# Changes to a nanobody against a bacterial cation transport regulator

The target was a bacterial cation transport regulator, with the sequence: MPYKTIKDLPEGVQHVLPHHAQEIYRAAYNNAHSQYFKKDTRRDPEDSLEEICHRVAWGAVKVVYRKNAQGKWVEK

The starting nanobody, numbered sequentially along its chain, was: EVQLVESGGGVVQPGGSLRLSCVASRITVRRTMMAWYRQTPGNQRDWLATIAPDGDTLYADSVKGRFTVSRDNAKNTVYLQMNSLRPEDTALYYCRDWTHNYWGQGTLVTVSS

Predicted structure:
């Protein structure tokens, strides 16, 4: 299900990630959801749409952000 | 149908430790966002911790440093190691598959002197 606003994101994402990281998560999730909705473009047939979308979204955040030694998410 | 079965709850003294387990079926925990929640009587379920597919972890401030989420992909199981337990940690603890929005039935943890 595409996320209409940041407030719709999973609680851990909203509570832990900086606001800009949440925007990246939402955008990447929604883009992946659109791309893989038809199932004919999935690489691994065992993956659900939701698994793909969350994995892509998390990966996109980690391109820009990292967890520092104090456990906080900061821009690389 | 996805099934999540929590276990490992029990009675423990303050300062003690417990490890909760959540065994999943019909999903692969390595590919999903898996989370732990707890609920006290009369309250909503509170998010505690999440483990992402890549193994990164997220924690609520209330448990950071005391609780550790982990998993064993071969056993398709997620764990919550709870250390330095306090009476306010007494609750019904739930495993949740965030990716597919499935919940377990819960395991009771009681911390009492």

All structures and binding effects described here were computed, and none were measured.

## Step 1: R31Q

Glutamine replaced Arg31 in the binder's CDR1. The starting design, the first baseline, had no reliable pose, so the arginine's partners were unknown. Predicted binding was weaker. The variant's placement was also uncertain, leaving no contacts to explain the result.

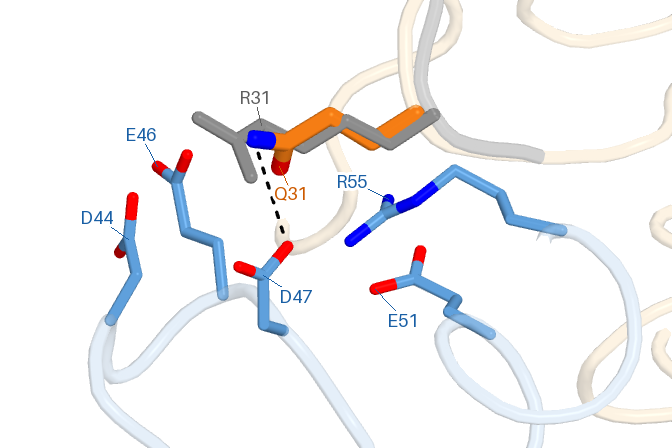
R31Q near target Asp44, Glu46, Asp47, Glu51 and Arg55, with the old side chain gray, the new one orange and target residues blue. Dashes in these pictures mark polar contacts in a single prediction; the text goes by what most predictions agree on, which may be fewer bonds.

## Step 2: D56Y

In CDR2, binder Asp56, also without assignable partners, became tyrosine. Trading a carboxylate for an aromatic ring was predicted to be damaging, and the pose remained unresolved.

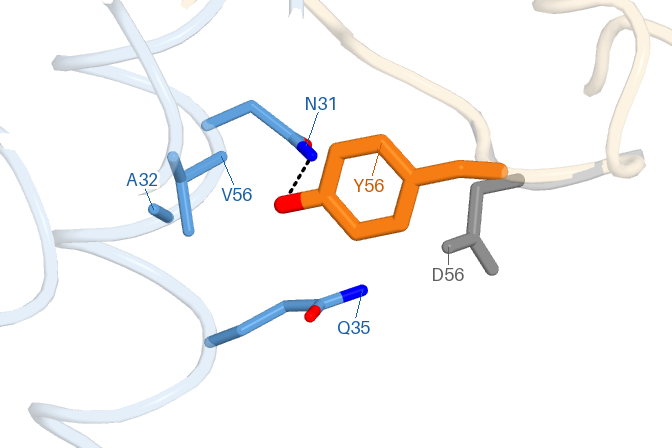
D56Y near target Asn31, Ala32, Gln35 and Val56, with the old binder superposed on the new pose.

## Step 3: L58Y

Binder Leu58, another CDR2 residue of unknown contacts, was enlarged to tyrosine. Predicted binding weakened, with no trustworthy interface to show why.

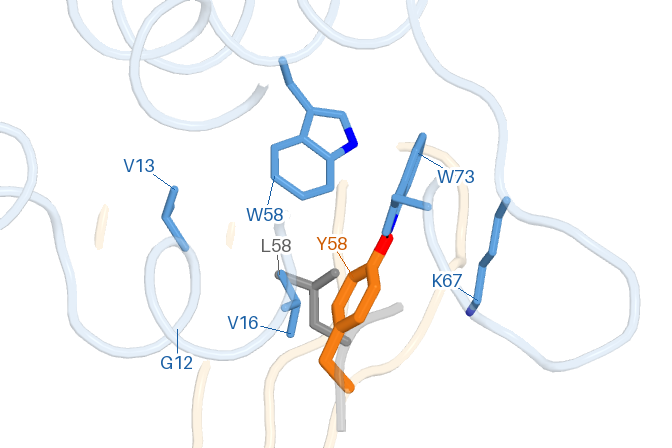
L58Y with target Gly12, Val13, Val16, Trp58, Lys67 and Trp73.

## Step 4: L58P

The same leucine became proline, a change predicted to be damaging. Proline restricts the backbone, but without a dependable pose the cause stayed open.

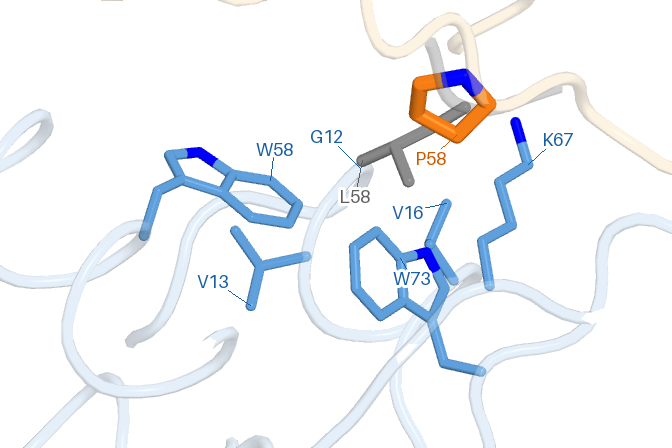
L58P with target Gly12, Val13, Val16, Trp58, Lys67 and Trp73.

## Step 5: D56V

Valine put a small, branched hydrophobe in place of binder Asp56, whose partners were still undefined. Predicted binding was weaker, and the complex remained too uncertain to interpret.

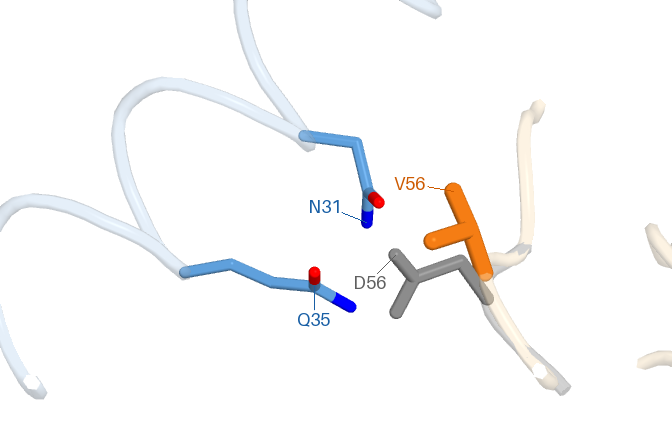
D56V near target Asn31 and Gln35, with the old binder superposed on the new pose.

## Step 6: W98D

In CDR3, binder Trp98, with no assignable contacts, became aspartate. This was predicted to be highly advantageous, and W98D became the baseline. A credible pose emerged, in which Asp98 only grazed target Pro10 and His54. With so little direct contact, the benefit probably came from removing an indole that obstructed docking.

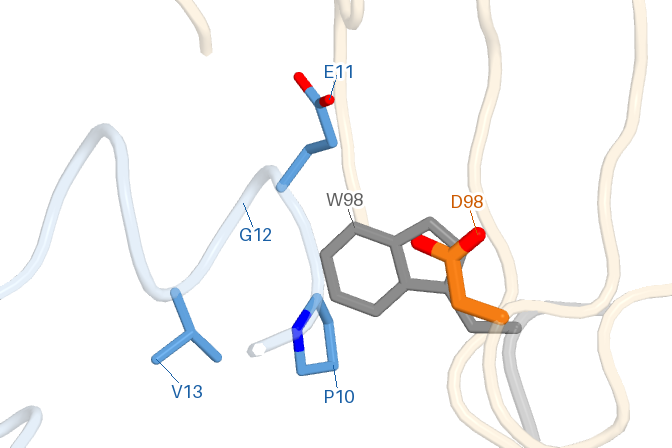
W98D with target Pro10, Glu11, Gly12 and Val13.

## Step 7: L58Y

Tyrosine again replaced binder Leu58, which now nestled against target Gly12, Val16, Trp58 and Trp73. Predicted binding was much weaker. The pose became unreliable, suggesting that this hydrophobic patch suited a compact aliphatic side chain better than a long phenol.

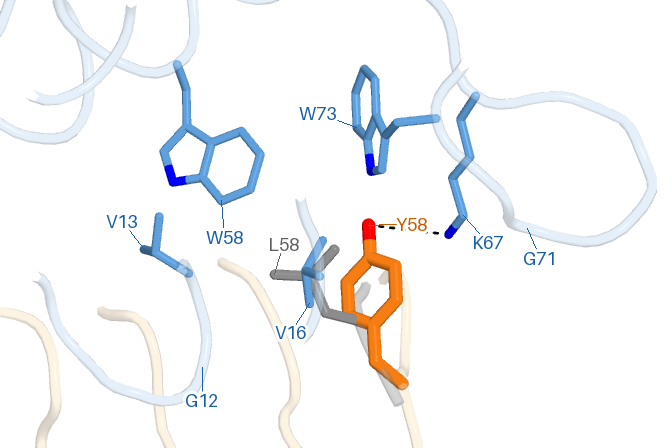
L58Y with target Gly12, Val13, Val16, Trp58, Lys67, Gly71 and Trp73.

## Step 8: D98Y

Binder Asp98, lightly touching target Pro10 and His54, became tyrosine. The change was predicted to be damaging.

The ring packed on both residues. Binder Tyr37 gained a hydrogen bond to target Glu11, and binder Pro53 and the Arg31 backbone reached target Arg55. However, Arg31 stopped packing on target Glu51, and binder Asp56 lost its salt bridge to target Lys67. The bulk may have shifted the binder at the expense of better interactions.

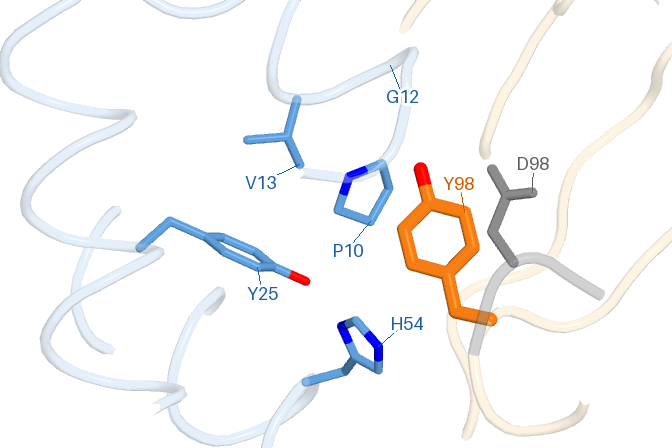
D98Y with target Pro10, Gly12, Val13, Tyr25 and His54.

## Step 9: L58H

Histidine took the place of binder Leu58 against target Gly12, Val16, Trp58 and Trp73. Predicted binding fell sharply, and the binder could no longer be placed with confidence. Although smaller than tyrosine, a flat, polar imidazole probably matched the greasy surface poorly too.

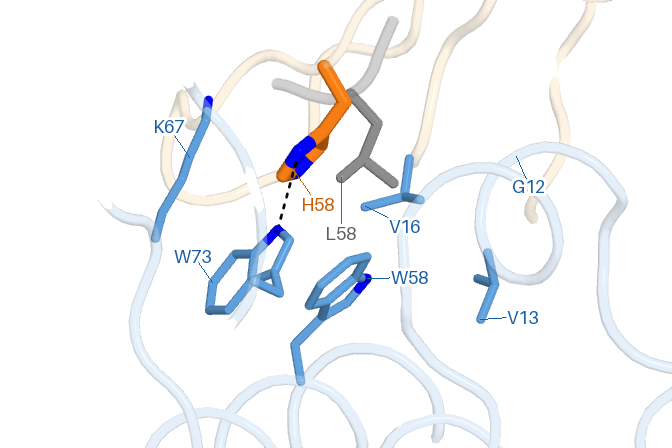
L58H with target Gly12, Val13, Val16, Trp58, Lys67 and Trp73.

## Step 10: D98N

Binder Asp98, at the fringe of target Pro10 and His54, became its neutral amide. Asparagine was predicted to be tolerated, with essentially no change, and the baseline kept aspartate.

Asn98 brushed the same residues and target Glu11, which gained a hydrogen bond from binder Tyr37 and a salt bridge from binder Arg96. Small size therefore seemed to matter more than charge here.

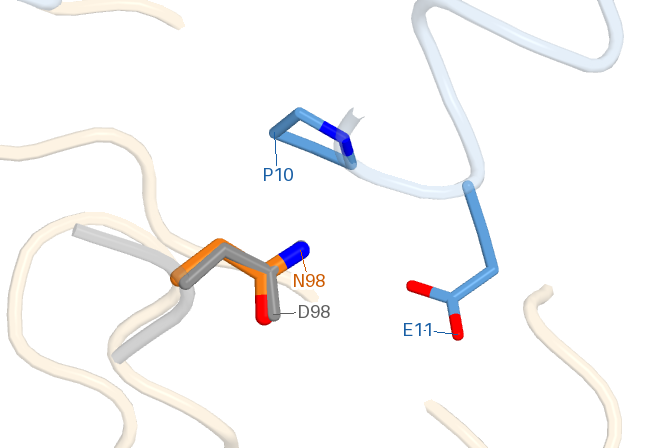
D98N with target Pro10 and Glu11.

## Step 11: T50S

Binder Thr50 in CDR2, only just in reach of target Gly12, was trimmed to serine. Predicted binding was weaker. Serine kept that marginal contact, but the salt bridge from binder Asp56 to target Lys67 disappeared. The methyl group may have helped position CDR2, though local contacts did not explain the loss.

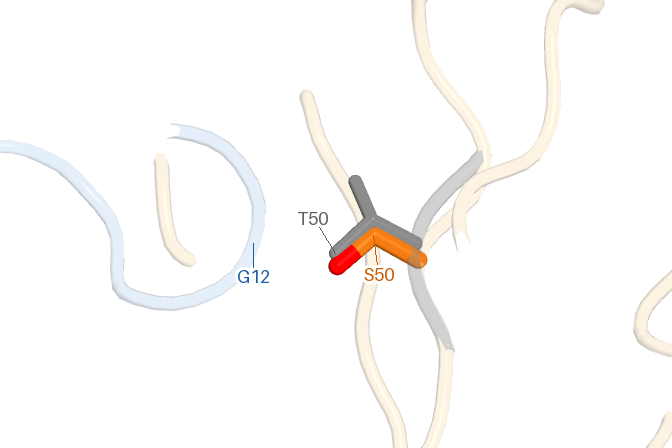
T50S with target Gly12.

## Step 12: R31H

Binder Arg31 formed salt bridges with target Asp44, Glu46 and Asp47 and packed on Glu51. Replacing it with histidine was predicted to be damaging. His31 kept only the Glu51 contact, and binder Asp56 lost target Lys67. Short and mostly neutral, histidine probably could not engage the acidic loop.

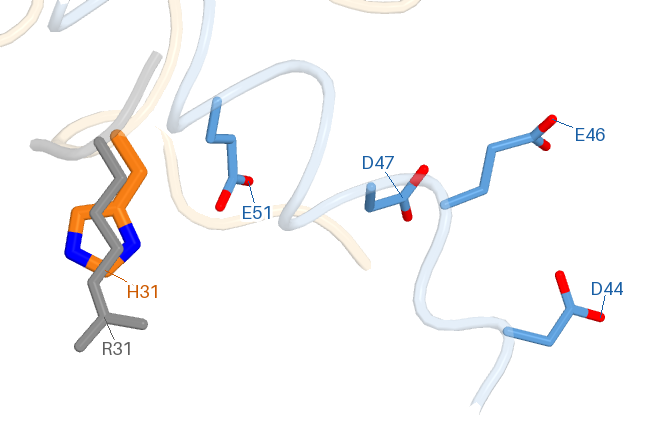
R31H with target Asp44, Glu46, Asp47 and Glu51.

## Step 13: R31K

Lysine replaced the same arginine facing target Asp44, Glu46, Asp47 and Glu51. Predicted binding was stronger, making R31K/W98D the baseline. Lys31 still paired with Asp44 and Asp47 and packed on Glu51, but gave up Glu46. Retaining the charge probably preserved the attraction, although the contacts did not reveal why lysine surpassed arginine.

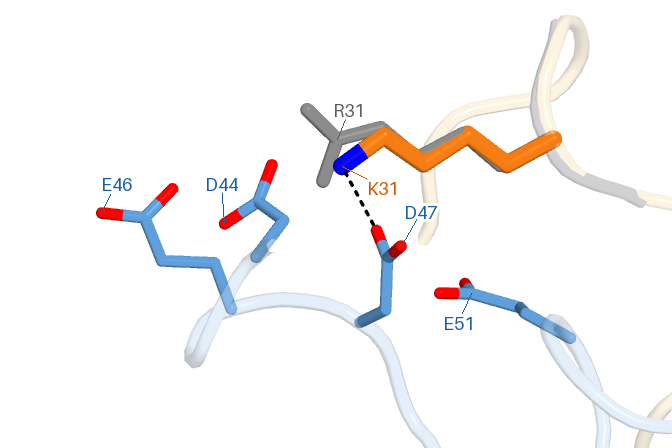
R31K with target Asp44, Glu46, Asp47 and Glu51.

## Step 14: H100R

Binder His100 in CDR3 hydrogen-bonded to target Ser48 and lay against Glu50 and Glu51. Arginine here was predicted to be damaging.

It kept the Ser48 bond and Glu51 packing and added a salt bridge to Glu51. Yet the Glu50 contact vanished, as did the pairing of binder Asp56 with target Lys67. The imidazole's fit apparently outweighed extra charge.

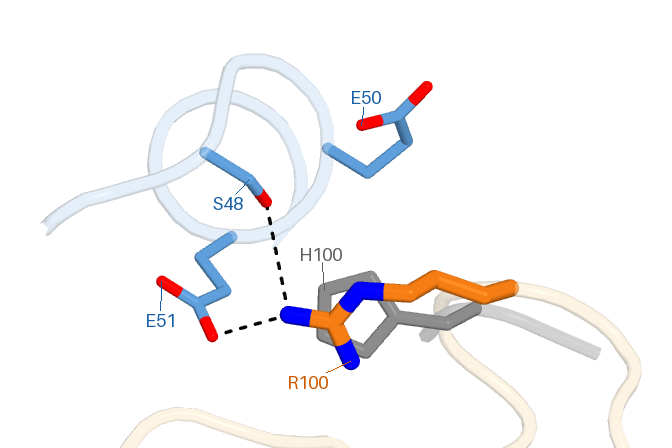
H100R with target Ser48, Glu50 and Glu51.

## Step 15: A52L

Binder Ala52 in CDR2, resting on target Trp58, was enlarged to leucine. The change was predicted to be advantageous, and R31K/A52L/W98D became the baseline.

Leu52 also packed on Trp58, and binder Met33 gained contact with target Pro10. Binder Asp54 lost its hydrogen bond to Trp58, while binder Asp56 lifted away from Trp58 and target Trp73. Leucine probably covered the indole better than the alanine and neighboring aspartates had.

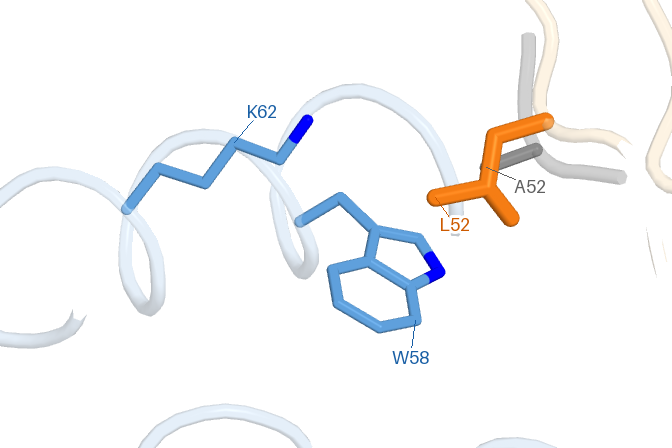
A52L with target Trp58 and Lys62.

## Step 16: K31M

Methionine replaced binder Lys31, which paired with target Asp44 and Asp47 and packed on Glu51. Predicted binding was far weaker.

Met31 retained only the packing. Binder Asp54 and Asp56 hydrogen-bonded to target Trp58, but Asp56 lost target Lys67 and binder His100 lost target Glu50. Since methionine roughly matches lysine's shape, the missing positive charge was the likely cause.

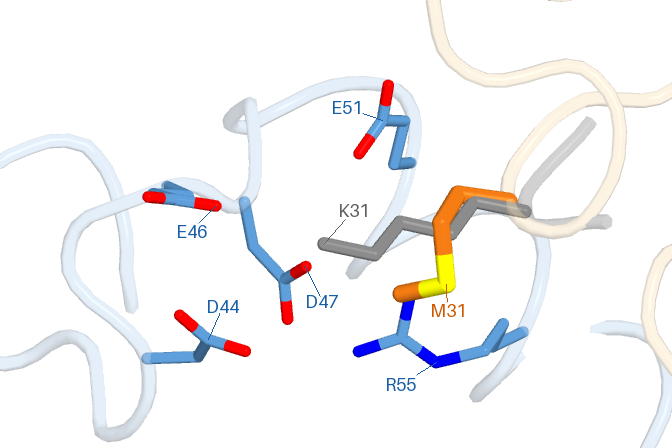
K31M with target Asp44, Glu46, Asp47, Glu51 and Arg55.

## Step 17: T99Y

Binder Thr99 in CDR3, seated against target Glu50, Glu51 and His54, became tyrosine. This was predicted to be severely damaging.

Tyr99 kept Glu51 and His54 but lost Glu50. Binder Met33 parted from His54, and binder Asp56 from target Lys62. The ring was probably too large to sit against this helix without displacing other contacts.

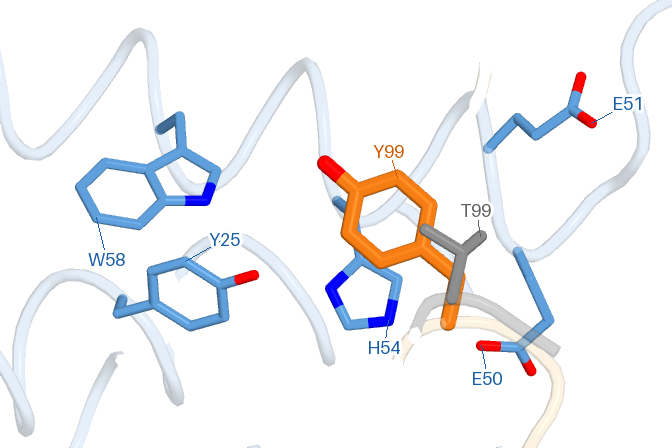
T99Y with target Tyr25, Glu50, Glu51, His54 and Trp58.

## Step 18: D56Q

Binder Asp56, salt-bridged to target Lys62 and Lys67, became glutamine. Predicted binding weakened. Gln56 merely packed on target Trp73, apparently a poor substitute for charge pairing. The earlier tyrosine and valine results were consistent with a preference for an acid, though their poses were uncertain.

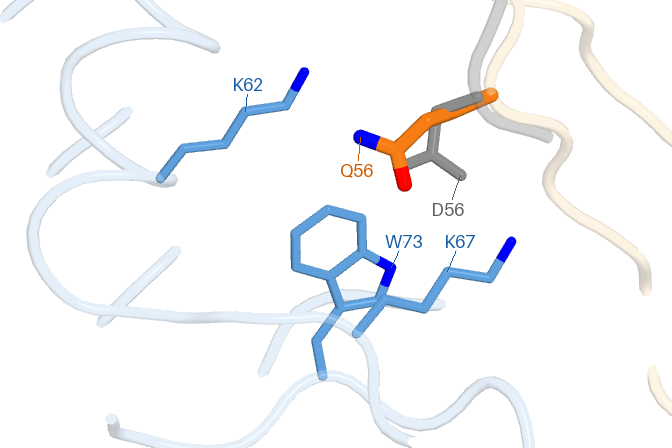
D56Q with target Lys62, Lys67 and Trp73.

## Step 19: D98Y

Tyrosine again replaced binder Asp98, still in faint contact with target Pro10 and His54. On this baseline, predicted binding was much weaker.

Tyr98 packed on target Pro10 and Glu11 and hydrogen-bonded to Glu11's side chain and backbone. Binder Tyr37 and Arg96 also engaged Glu11, while binder His100 lost target Glu50. The added contacts did not explain the drop, but the poor results with both tyrosine and tryptophan suggested too little room for a large ring.

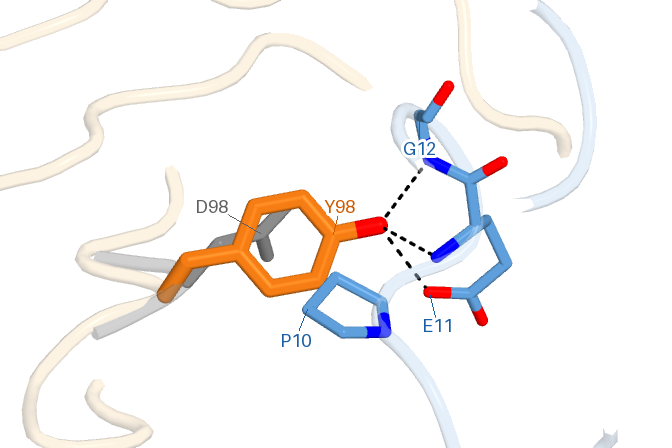
D98Y with target Pro10, Glu11 and Gly12.

## What the target wants from a binder

The best design was R31K/A52L/W98D, with a confidently modelled interface and far stronger predicted binding than the start: EVQLVESGGGVVQPGGSLRLSCVASRITVRKTMMAWYRQTPGNQRDWLATILPDGDTLYADSVKGRFTVSRDNAKNTVYLQMNSLRPEDTALYYCRDDTHNYWGQGTLVTVSS

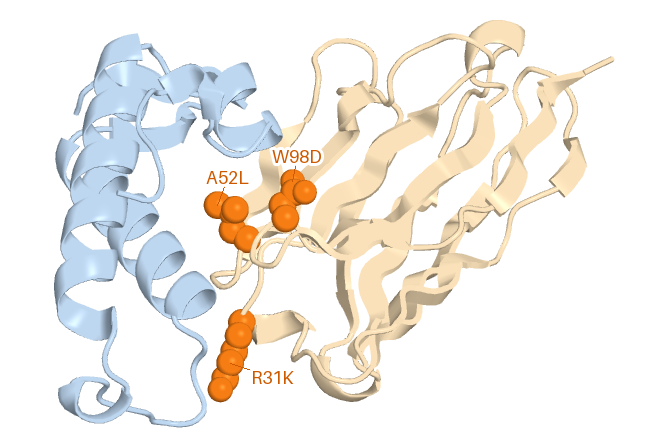
The final complex, with the target pale blue, the binder pale orange and side chains that differ from the start as orange spheres.

The predictions favored complementary charges around a hydrophobic center. Binder position 31 needed a cation, preferably lysine, for target Asp44 and Asp47. Binder position 56 favored aspartate for target Lys62 and Lys67. In the center, binder Leu52 covered target Trp58, and binder Leu58 met target Gly12, Val16, Trp58 and Trp73.

In CDR3, the predictions favored a small polar residue at 98, with Thr99 and His100 against the target surface from Ser48 to His54. Binder Met33, Tyr37, Trp47, Asp54 and Thr57 also made contacts, but were never varied.

The models argued against neutralizing binder positions 31 or 56, trimming Thr50, or putting arginine at 100. Above all they disfavored bulky rings at 58, 98 and 99, even where, as at 98, the ring added contacts.